A helical minibinder against an isochorismatase family protein

A protein surface made largely of loops poses a mixed chemical problem. At this site on an isochorismatase family protein from Nocardiopsis, proline and tryptophan rings lay among charged side chains and backbone polar groups. A binder had to cover the nonpolar parts while finding partners for the polar groups it took away from water.

Target sequence: MTTALLLINVQRNMLEGETPIPRAASVAPALRSLLDHARAAGAPTVHVHDDDPAGQPDAPHPHGWGPVFRVLPWEPVVRASGPDAFSGTRLASILQELGVHRLVVAGLRSEDRIAATGHAALRRGFDVVIASGAHTTTHDRTTGGAAVIEAGTEDDLSAAGAKIIDADTIHFDCSP

Starting binder sequence: MKKVLTKEEMKRFIEFLIMLAKKNPKLSKEHMEDQFRYVAEKYEEDADEETKEFIKVVREAIKDMGEEFIKALEEKKKKL

Backbone model:
């Protein structure tokens, strides 16, 4: 049984630059630590990136579009255009090929791709873990700050069957 | 600055590709091609010569999927 890390939208245009997202200072180190732990355990890591807005497969990507963390050659990259990273992508087949049954979900944005992908993973029968402290939002306020959105996302996913676990306590070493 | 794959990273990428090919060669072909395209796009213009040569070897192996694919990659791994 294999646990994979699913890193969603950990890209420079959201975490770096002149206007980083509100909680980047706490979430970026948590993501780095989670990634380091997954790599040290030999757990698969799958990266979900936004599809290229220019639509050109061979075109250079803008600097802000690139990943914050170096992607290793054996770590799959999935390009998604909608909130559900499974929809219209090879994510499900990649996870099956890797023998994955449990997903640790982290990244951006809590209320959008994290939520939609987490729910889709539950419907597909994965054991889903939401890495608390390692997901956040771009501060699209409707009821308050980013922390309220993070907590609401966690509550909704927990009610649907996901486990909410502090990012720094997550274990990946469950391979048979 | 130039992008570099270390020898250990080259070996592990080869091992990953061989693993995929052994599981299900028909279904894994798209996965291998997508993964290689990502690596090639990232490194092709800005890599050192050893990394560029590695990318060239893998590109040729992927074109001829089959028994020769695994043998070619194992030969390259032995030389790293």
């Amino acid at each position: 049984m294999t646990t994979a890390l699913l890193l969603i939208n950990v890209q420079r245009n959201m975490l770096e630059g002149e206007t980083p997202i509100p909680r980047a200072a706490s979430v970026a180190p948590a993501l780095r630590s989670l990634l380091d732990h997954a790599r040290a355990a030999g757990a698969p890591t799958v990266h979900v990136h936004d599809d290229d807005p220019a639509g050109q497969p061979d075109a250079p990507h803008p600097h802000g579009w690139g990943p914050v963390f170096r992607v290793l050659p054996w770590e799959p990259v999935v390009r998604a255009s909608g909130p559900d990273a499974f929809s219209g992508t090879r994510l499900a087949s990649i996870l099956q090929e890797l023998g994955v049954h449990r997903l640790v979900v982290a990244g951006l944005r809590s209320e959008d791709r994290i939520a939609a992908t987490g729910h889709a993973a539950l419907r597909r029968g994965f054991d889903v873990v939401i890495a608390s402290g390692a997901h956040t939002t771009t501060h699209d306020r409707t009821t308050g700050g980013a922390a309220v959105i993070e907590a609401g996302t966690e509550d909704d996913l927990s009610a649907a069957g996901a486990k909410i676990i502090d990012a720094d306590t997550i274990h990946f070493d469950c391979s048979p | 600055m130039k992008k570099v794959l270390t020898k250990e990273e080259m070996k592990r990428f080869i091992e990953f590709l061989i693993m995929l090919a052994k599981k299900n060669p028909k279904l894994s072909k798209e996965h291998m091609e997508d993964q290689f395209r990502y690596v090639a796009e990232k490194y092709e213009e800005d890599a050192d010569e050893e990394t560029k040569e590695f990318i060239k070897v893998v590109r040729e192996a992927i074109k001829d999927m089959g028994e020769e694919f695994i043998k070619a990659l194992e030969e390259k791994k032995k030389k790293l």

None of these binders was made or tested, and all structures and binding effects were computed.

The binder's first two helices faced the target's loop around Pro73 and Trp74, a strand bearing Val77, and a helix running from Arg90 to Leu98. Each mutant was built on, and compared with, the best design so far, called the template.

M19I altered a methionine of the first helix that grazed the target's Leu98. With this mutation, the binder was predicted to bind less readily, and the template stayed. Ile19 made no lasting contact, perhaps because its shorter, branched side chain lacked methionine's reach.

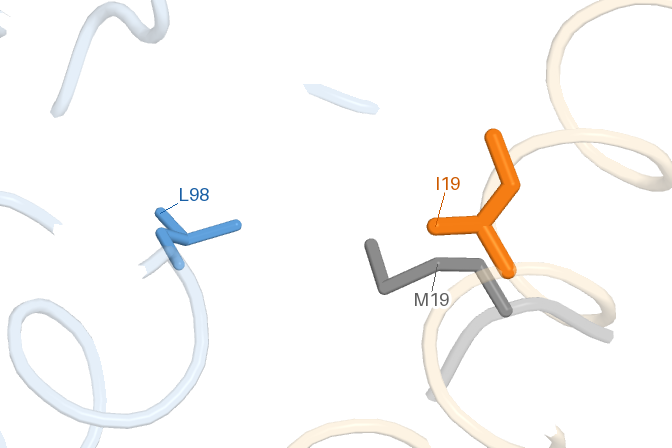
M19I near the target's Leu98, with the old side chain gray, the new one orange and target residues blue. The close-ups each come from a single predicted structure, whose polar contacts are dashed; a bond that most other predictions lack is treated as absent in the text.

L27K and M32I lay in the second helix, where Leu27 brushed the target's Glu97 and Met32 had no regular target partner. Against the template, the pair was predicted to give a better binder, and both were kept. Lys27 still only brushed Glu97, and Ile32 remained out of contact. A positive charge near the glutamate may have helped, but neither mutation was examined alone.

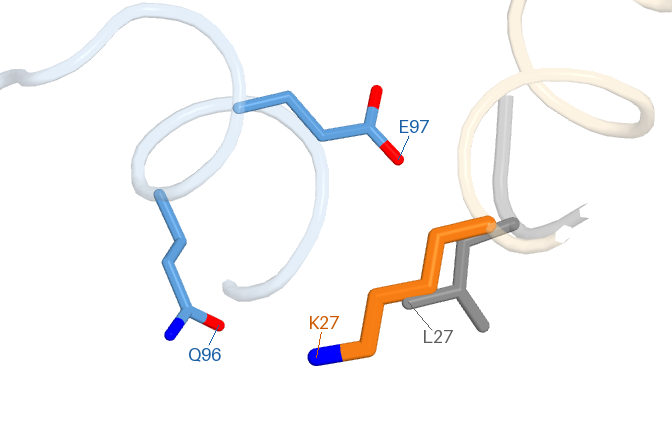
L27K beside the target's Gln96 and Glu97.

V39Y replaced a second-helix valine that rested against the target's Pro73. Modeling suggested a large loss of affinity, and the mutant was dropped. No reliable bound arrangement emerged, probably because tyrosine was too bulky for the space beside the proline.

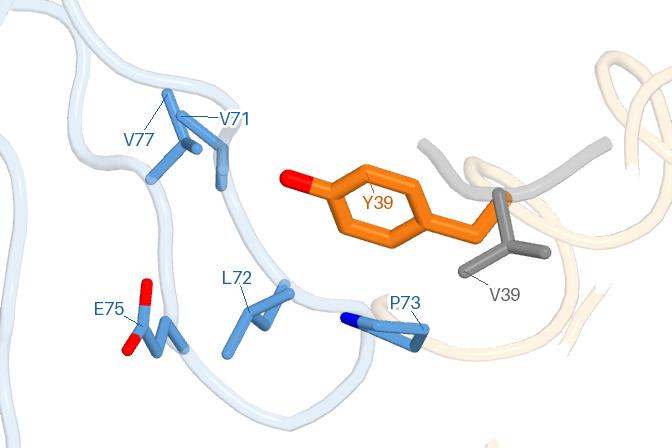
V39Y with the target's Val71, Leu72, Pro73, Glu75 and Val77.

R37N changed a second-helix arginine that had no persistent target contact. Swapping it in was expected to leave binding about as strong, and the template was retained. Asn37 also found no partner, suggesting that this position contributed little to recognition.

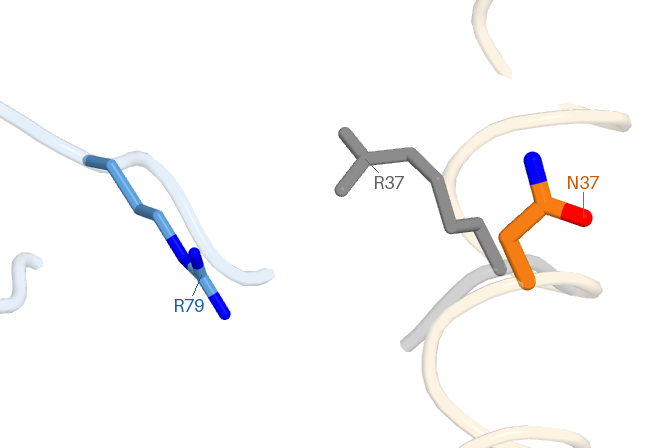
R37N near the target's Arg79.

F16E, Q35Y, E41Q and K42L came together. Binder Phe16 lay against the target's Trp74 and Leu98, and Gln35 hydrogen-bonded to the backbone of Pro73 and Glu75. Binder Glu41 skimmed the target's Arg79, and Lys42 skimmed Arg70 and Val71. So changed, the binder was predicted to bind far less readily, and the set was discarded. Its placement became uncertain. Putting a charge on a nonpolar patch and removing the glutamine amide were both plausible causes.

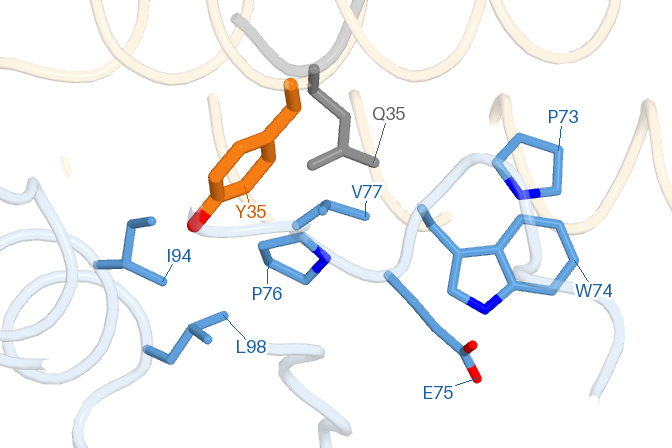
Q35Y with the target's Pro73 to Val77, Ile94 and Leu98.

M65D affected a loop methionine lying away from the target. Relative to the template, it was predicted to make a better binder, and it was adopted. Asp65 was also out of contact, so the interface offered no explanation.

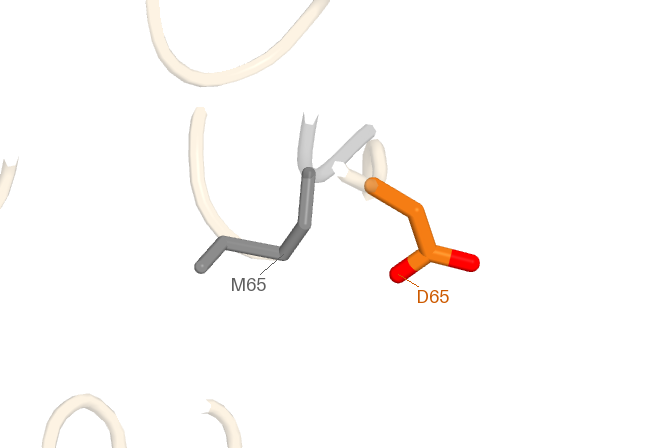
M65D, with no target residue near enough to be drawn.

L17F exchanged a first-helix leucine that did not engage the target. Modeling indicated a steep fall in affinity, and leucine was retained. Phe17 did not engage the target either. The larger ring may have disturbed the binder's own packing next to Phe16, though the contacts did not show a cause.

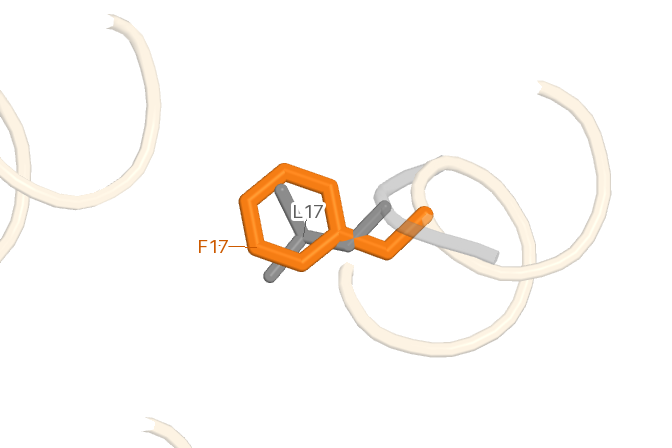
L17F, with no target residue within drawing range.

L5Y and R12N changed a loop leucine that grazed the target's Arg70 and Pro73, and a first-helix arginine that lay against Trp74. The swap was expected to yield a much weaker binder and was not kept. No dependable complex was obtained. Asparagine probably could not cover the indole as a long arginine could, but crowding by Tyr5 was also possible.

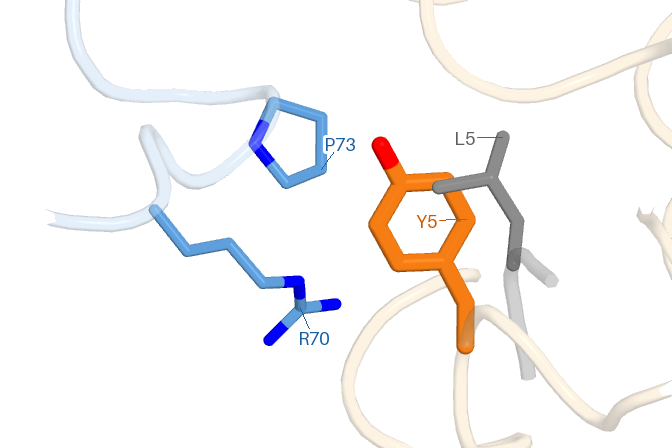
L5Y beside the target's Arg70 and Pro73.

E9R, F13I, E41D and K42F spanned both interface helices. Binder Glu9 formed a salt bridge with the target's Arg70 and leaned on Trp74, while Phe13 covered Pro73. Binder Glu41 lightly touched the target's Asp58 and Arg79, and Lys42 now had no regular partner. Carrying these mutations, the binder was predicted to bind much less readily, so the template stood. The mutant had no well-defined position. Charge reversal and the loss of a ring against proline could each have contributed.

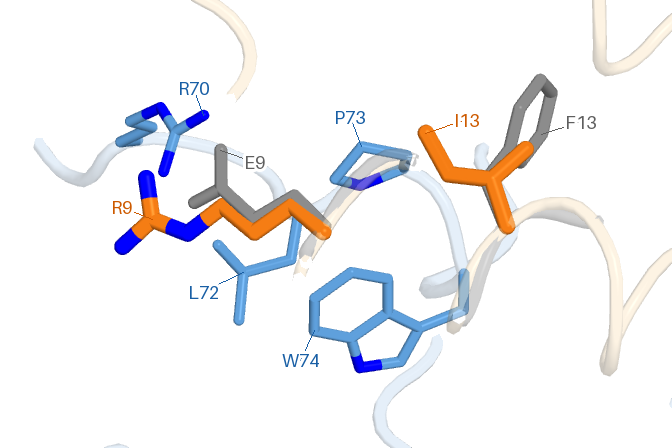
E9R and F13I, laid onto the earlier design's pose, with the target's Arg70, Leu72, Pro73 and Trp74.

R12Y and Q35M replaced the arginine on the target's Trp74 and the glutamine bonded to the backbone of Pro73 and Glu75. Against the template, they were predicted to give a poorer binder and were set aside. The binder shifted, bringing Tyr12 onto the target's Arg39 and Ala40, and Met35 onto Trp74. Binder Glu9 left Trp74 to pack against Arg70 and Leu72, and Val4 gained a backbone hydrogen bond to Arg70. Binder Phe13 lost Pro73, and Lys23 lost its hydrogen bond to the Glu97 backbone. Methionine could not replace the amide's bonds, which may have held the binder in register, although Tyr12 could also have driven the shift.

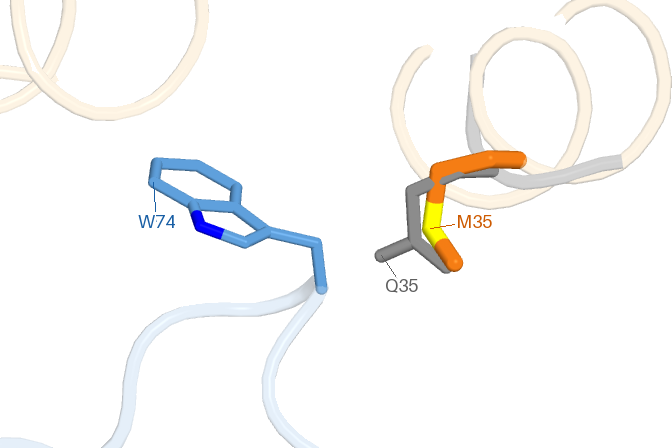
Q35M beside the target's Trp74, with the old binder laid onto the new pose.

Y43F removed the hydroxyl from a second-helix tyrosine that hydrogen-bonded to the target's Arg70. Modeling suggested that the binder lost much of its affinity, and tyrosine stayed. Phe43 merely brushed the arginine. Since the ring was preserved, the hydrogen bond was the likely source of the difference.

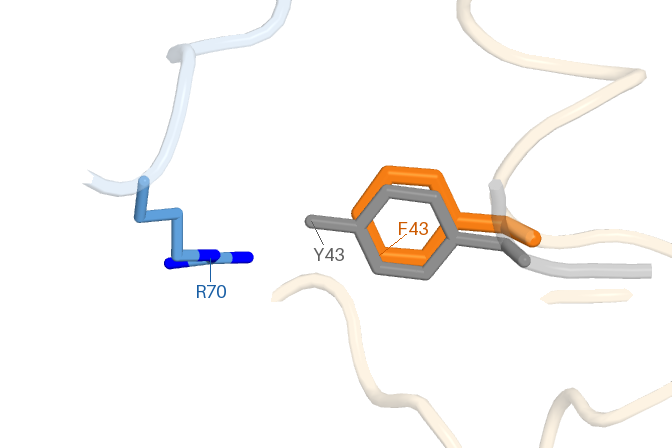
Y43F next to the target's Arg70.

E9R was then made alone, at the glutamate that paired with the target's Arg70 and touched Trp74. Swapping it in was expected to weaken binding greatly, and it was rejected. No credible bound arrangement remained, presumably because attraction to Arg70 had become repulsion. This mutation could by itself have accounted for the earlier combined mutant's result.

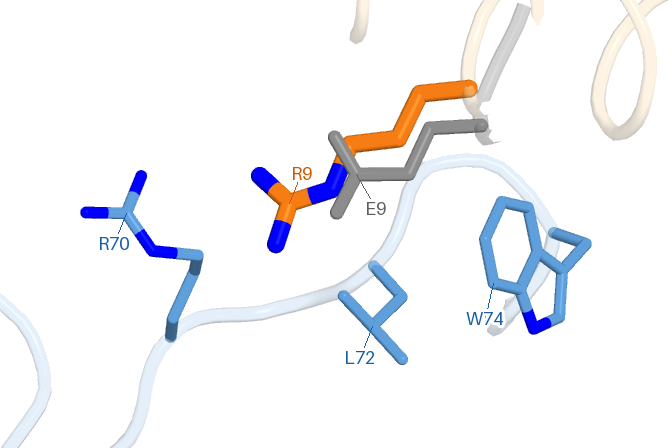
E9R with the target's Arg70, Leu72 and Trp74.

L5I, A47G, K52Q and K76L were combined. Binder Leu5 grazed the target's Arg70 and Pro73, whereas Ala47 in a loop, Lys52 in the third helix and Lys76 in the fourth had no lasting target contacts. With this set, the binder was predicted to bind more readily, and the mutant became the template. Ile5 grazed only Pro73 and the others stayed clear, leaving the gain unexplained by contacts.

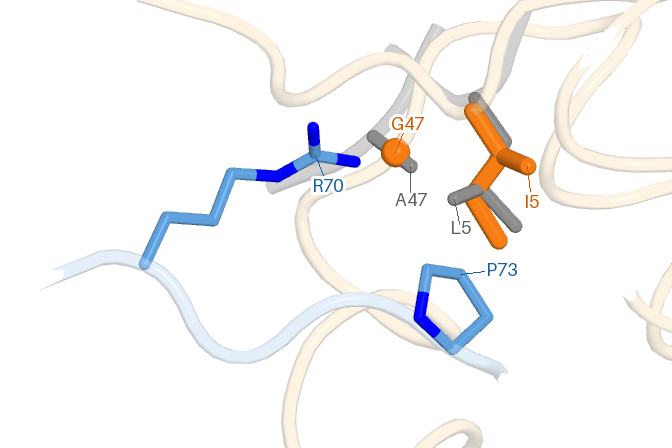
L5I and A47G, with the target's Arg70 and Pro73.

M1G, R37N and I62V altered the N-terminus and the second and third helices, at residues without stable target partners. Compared with the template, the mutant was predicted to be a better binder, and all three were carried forward. The new residues also lacked partners, but binder Val4 gained a backbone hydrogen bond to the target's Arg70, while His31 lost its bond to Glu97. Because R37N alone had been about neutral, the benefit perhaps came from the other mutations or from the combination.

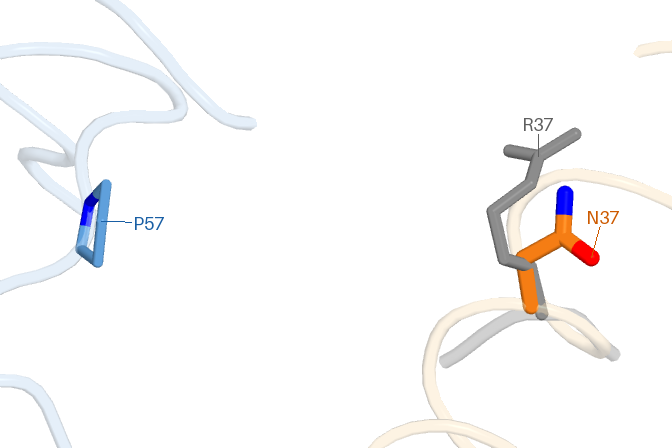
R37N near the target's Pro57.

V39L lengthened the side chain resting on the target's Pro73. Modeling pointed to reduced affinity, and valine was kept. Leu39 still met the proline, and binder Lys23 and His31 regained hydrogen bonds to Glu97, but Phe16 lost contact with the target's Pro76. Together with V39Y, this suggested a tight space in which added bulk unsettled the surrounding packing.

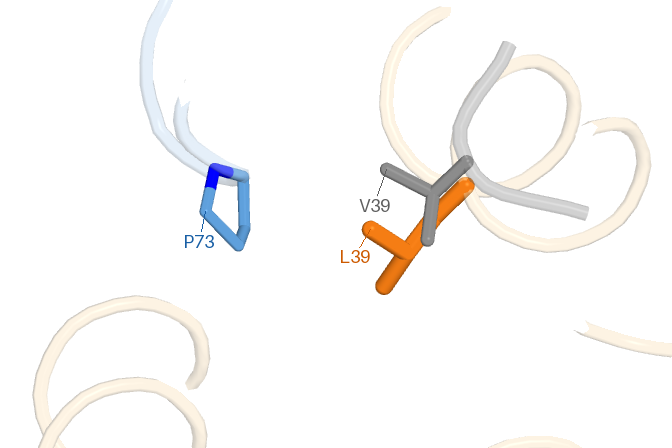
V39L against the target's Pro73.

F13T, L20I, N24D and E30M also came as a group. Binder Phe13 covered the target's Pro73, Leu20 skimmed Ile94, Glu97 and Leu98, Asn24 brushed Glu97, and Glu30 packed and formed a salt bridge with Arg90. These swaps were expected to leave a far weaker binder and were abandoned. The complex could not be modeled reliably. A lost ring, a lost ion pair and a new negative charge near Glu97 were all possible causes.

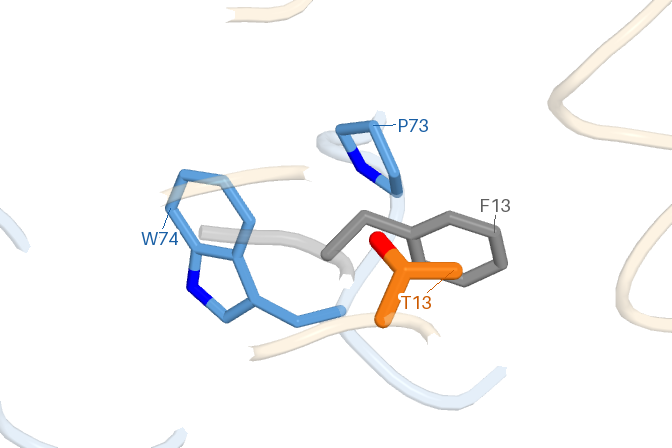
F13T with the target's Pro73 and Trp74.

The best design carried M1G, L5I, L27K, M32I, R37N, A47G, K52Q, I62V, M65D and K76L. It was predicted to bind far better than the starting binder, with a confidently modeled interface.

Final binder sequence: GKKVITKEEMKRFIEFLIMLAKKNPKKSKEHIEDQFNYVAEKYEEDGDEETQEFIKVVREAVKDDGEEFIKALEELKKKL

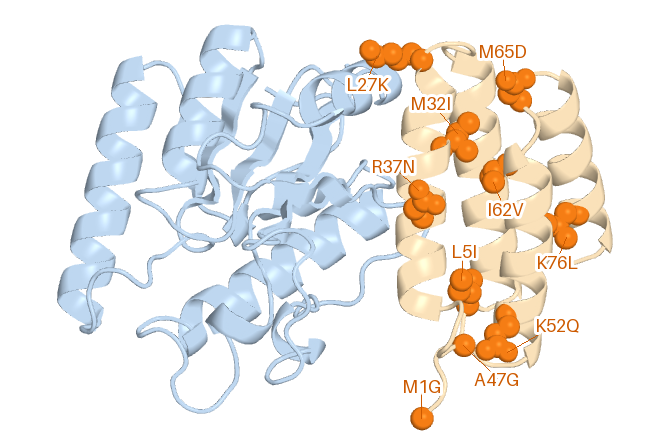
The final complex, with the target pale blue, the binder pale orange and side chains that differ from the start as orange spheres.

The predictions favored preserving the central contacts, since every gain came from mutations at the rim or away from the target. The clearest preferences were for an acid at binder position 9 and a tyrosine hydroxyl at 43, both facing the target's Arg70, and a compact valine at 39 against Pro73. Evidence from combined mutants, less decisive, supported aromatic rings at 13 and 16 over the target's Pro73, Trp74, Pro76 and Leu98, a long arginine at 12 on Trp74, and a glutamine amide at 35 for the loop backbone.

In the final model, binder Glu30 and Asp34 paired with the target's Arg90, and Glu41 with Arg79. Binder His31 lay along the target's helix and hydrogen-bonded to Ser93, Lys23 rested on Glu97, and Tyr38 covered Val71 and Val77. The predictions disfavored a positive charge at binder position 9, loss of the hydroxyl at 43, added bulk at 17 or 39, and isoleucine in place of Met19.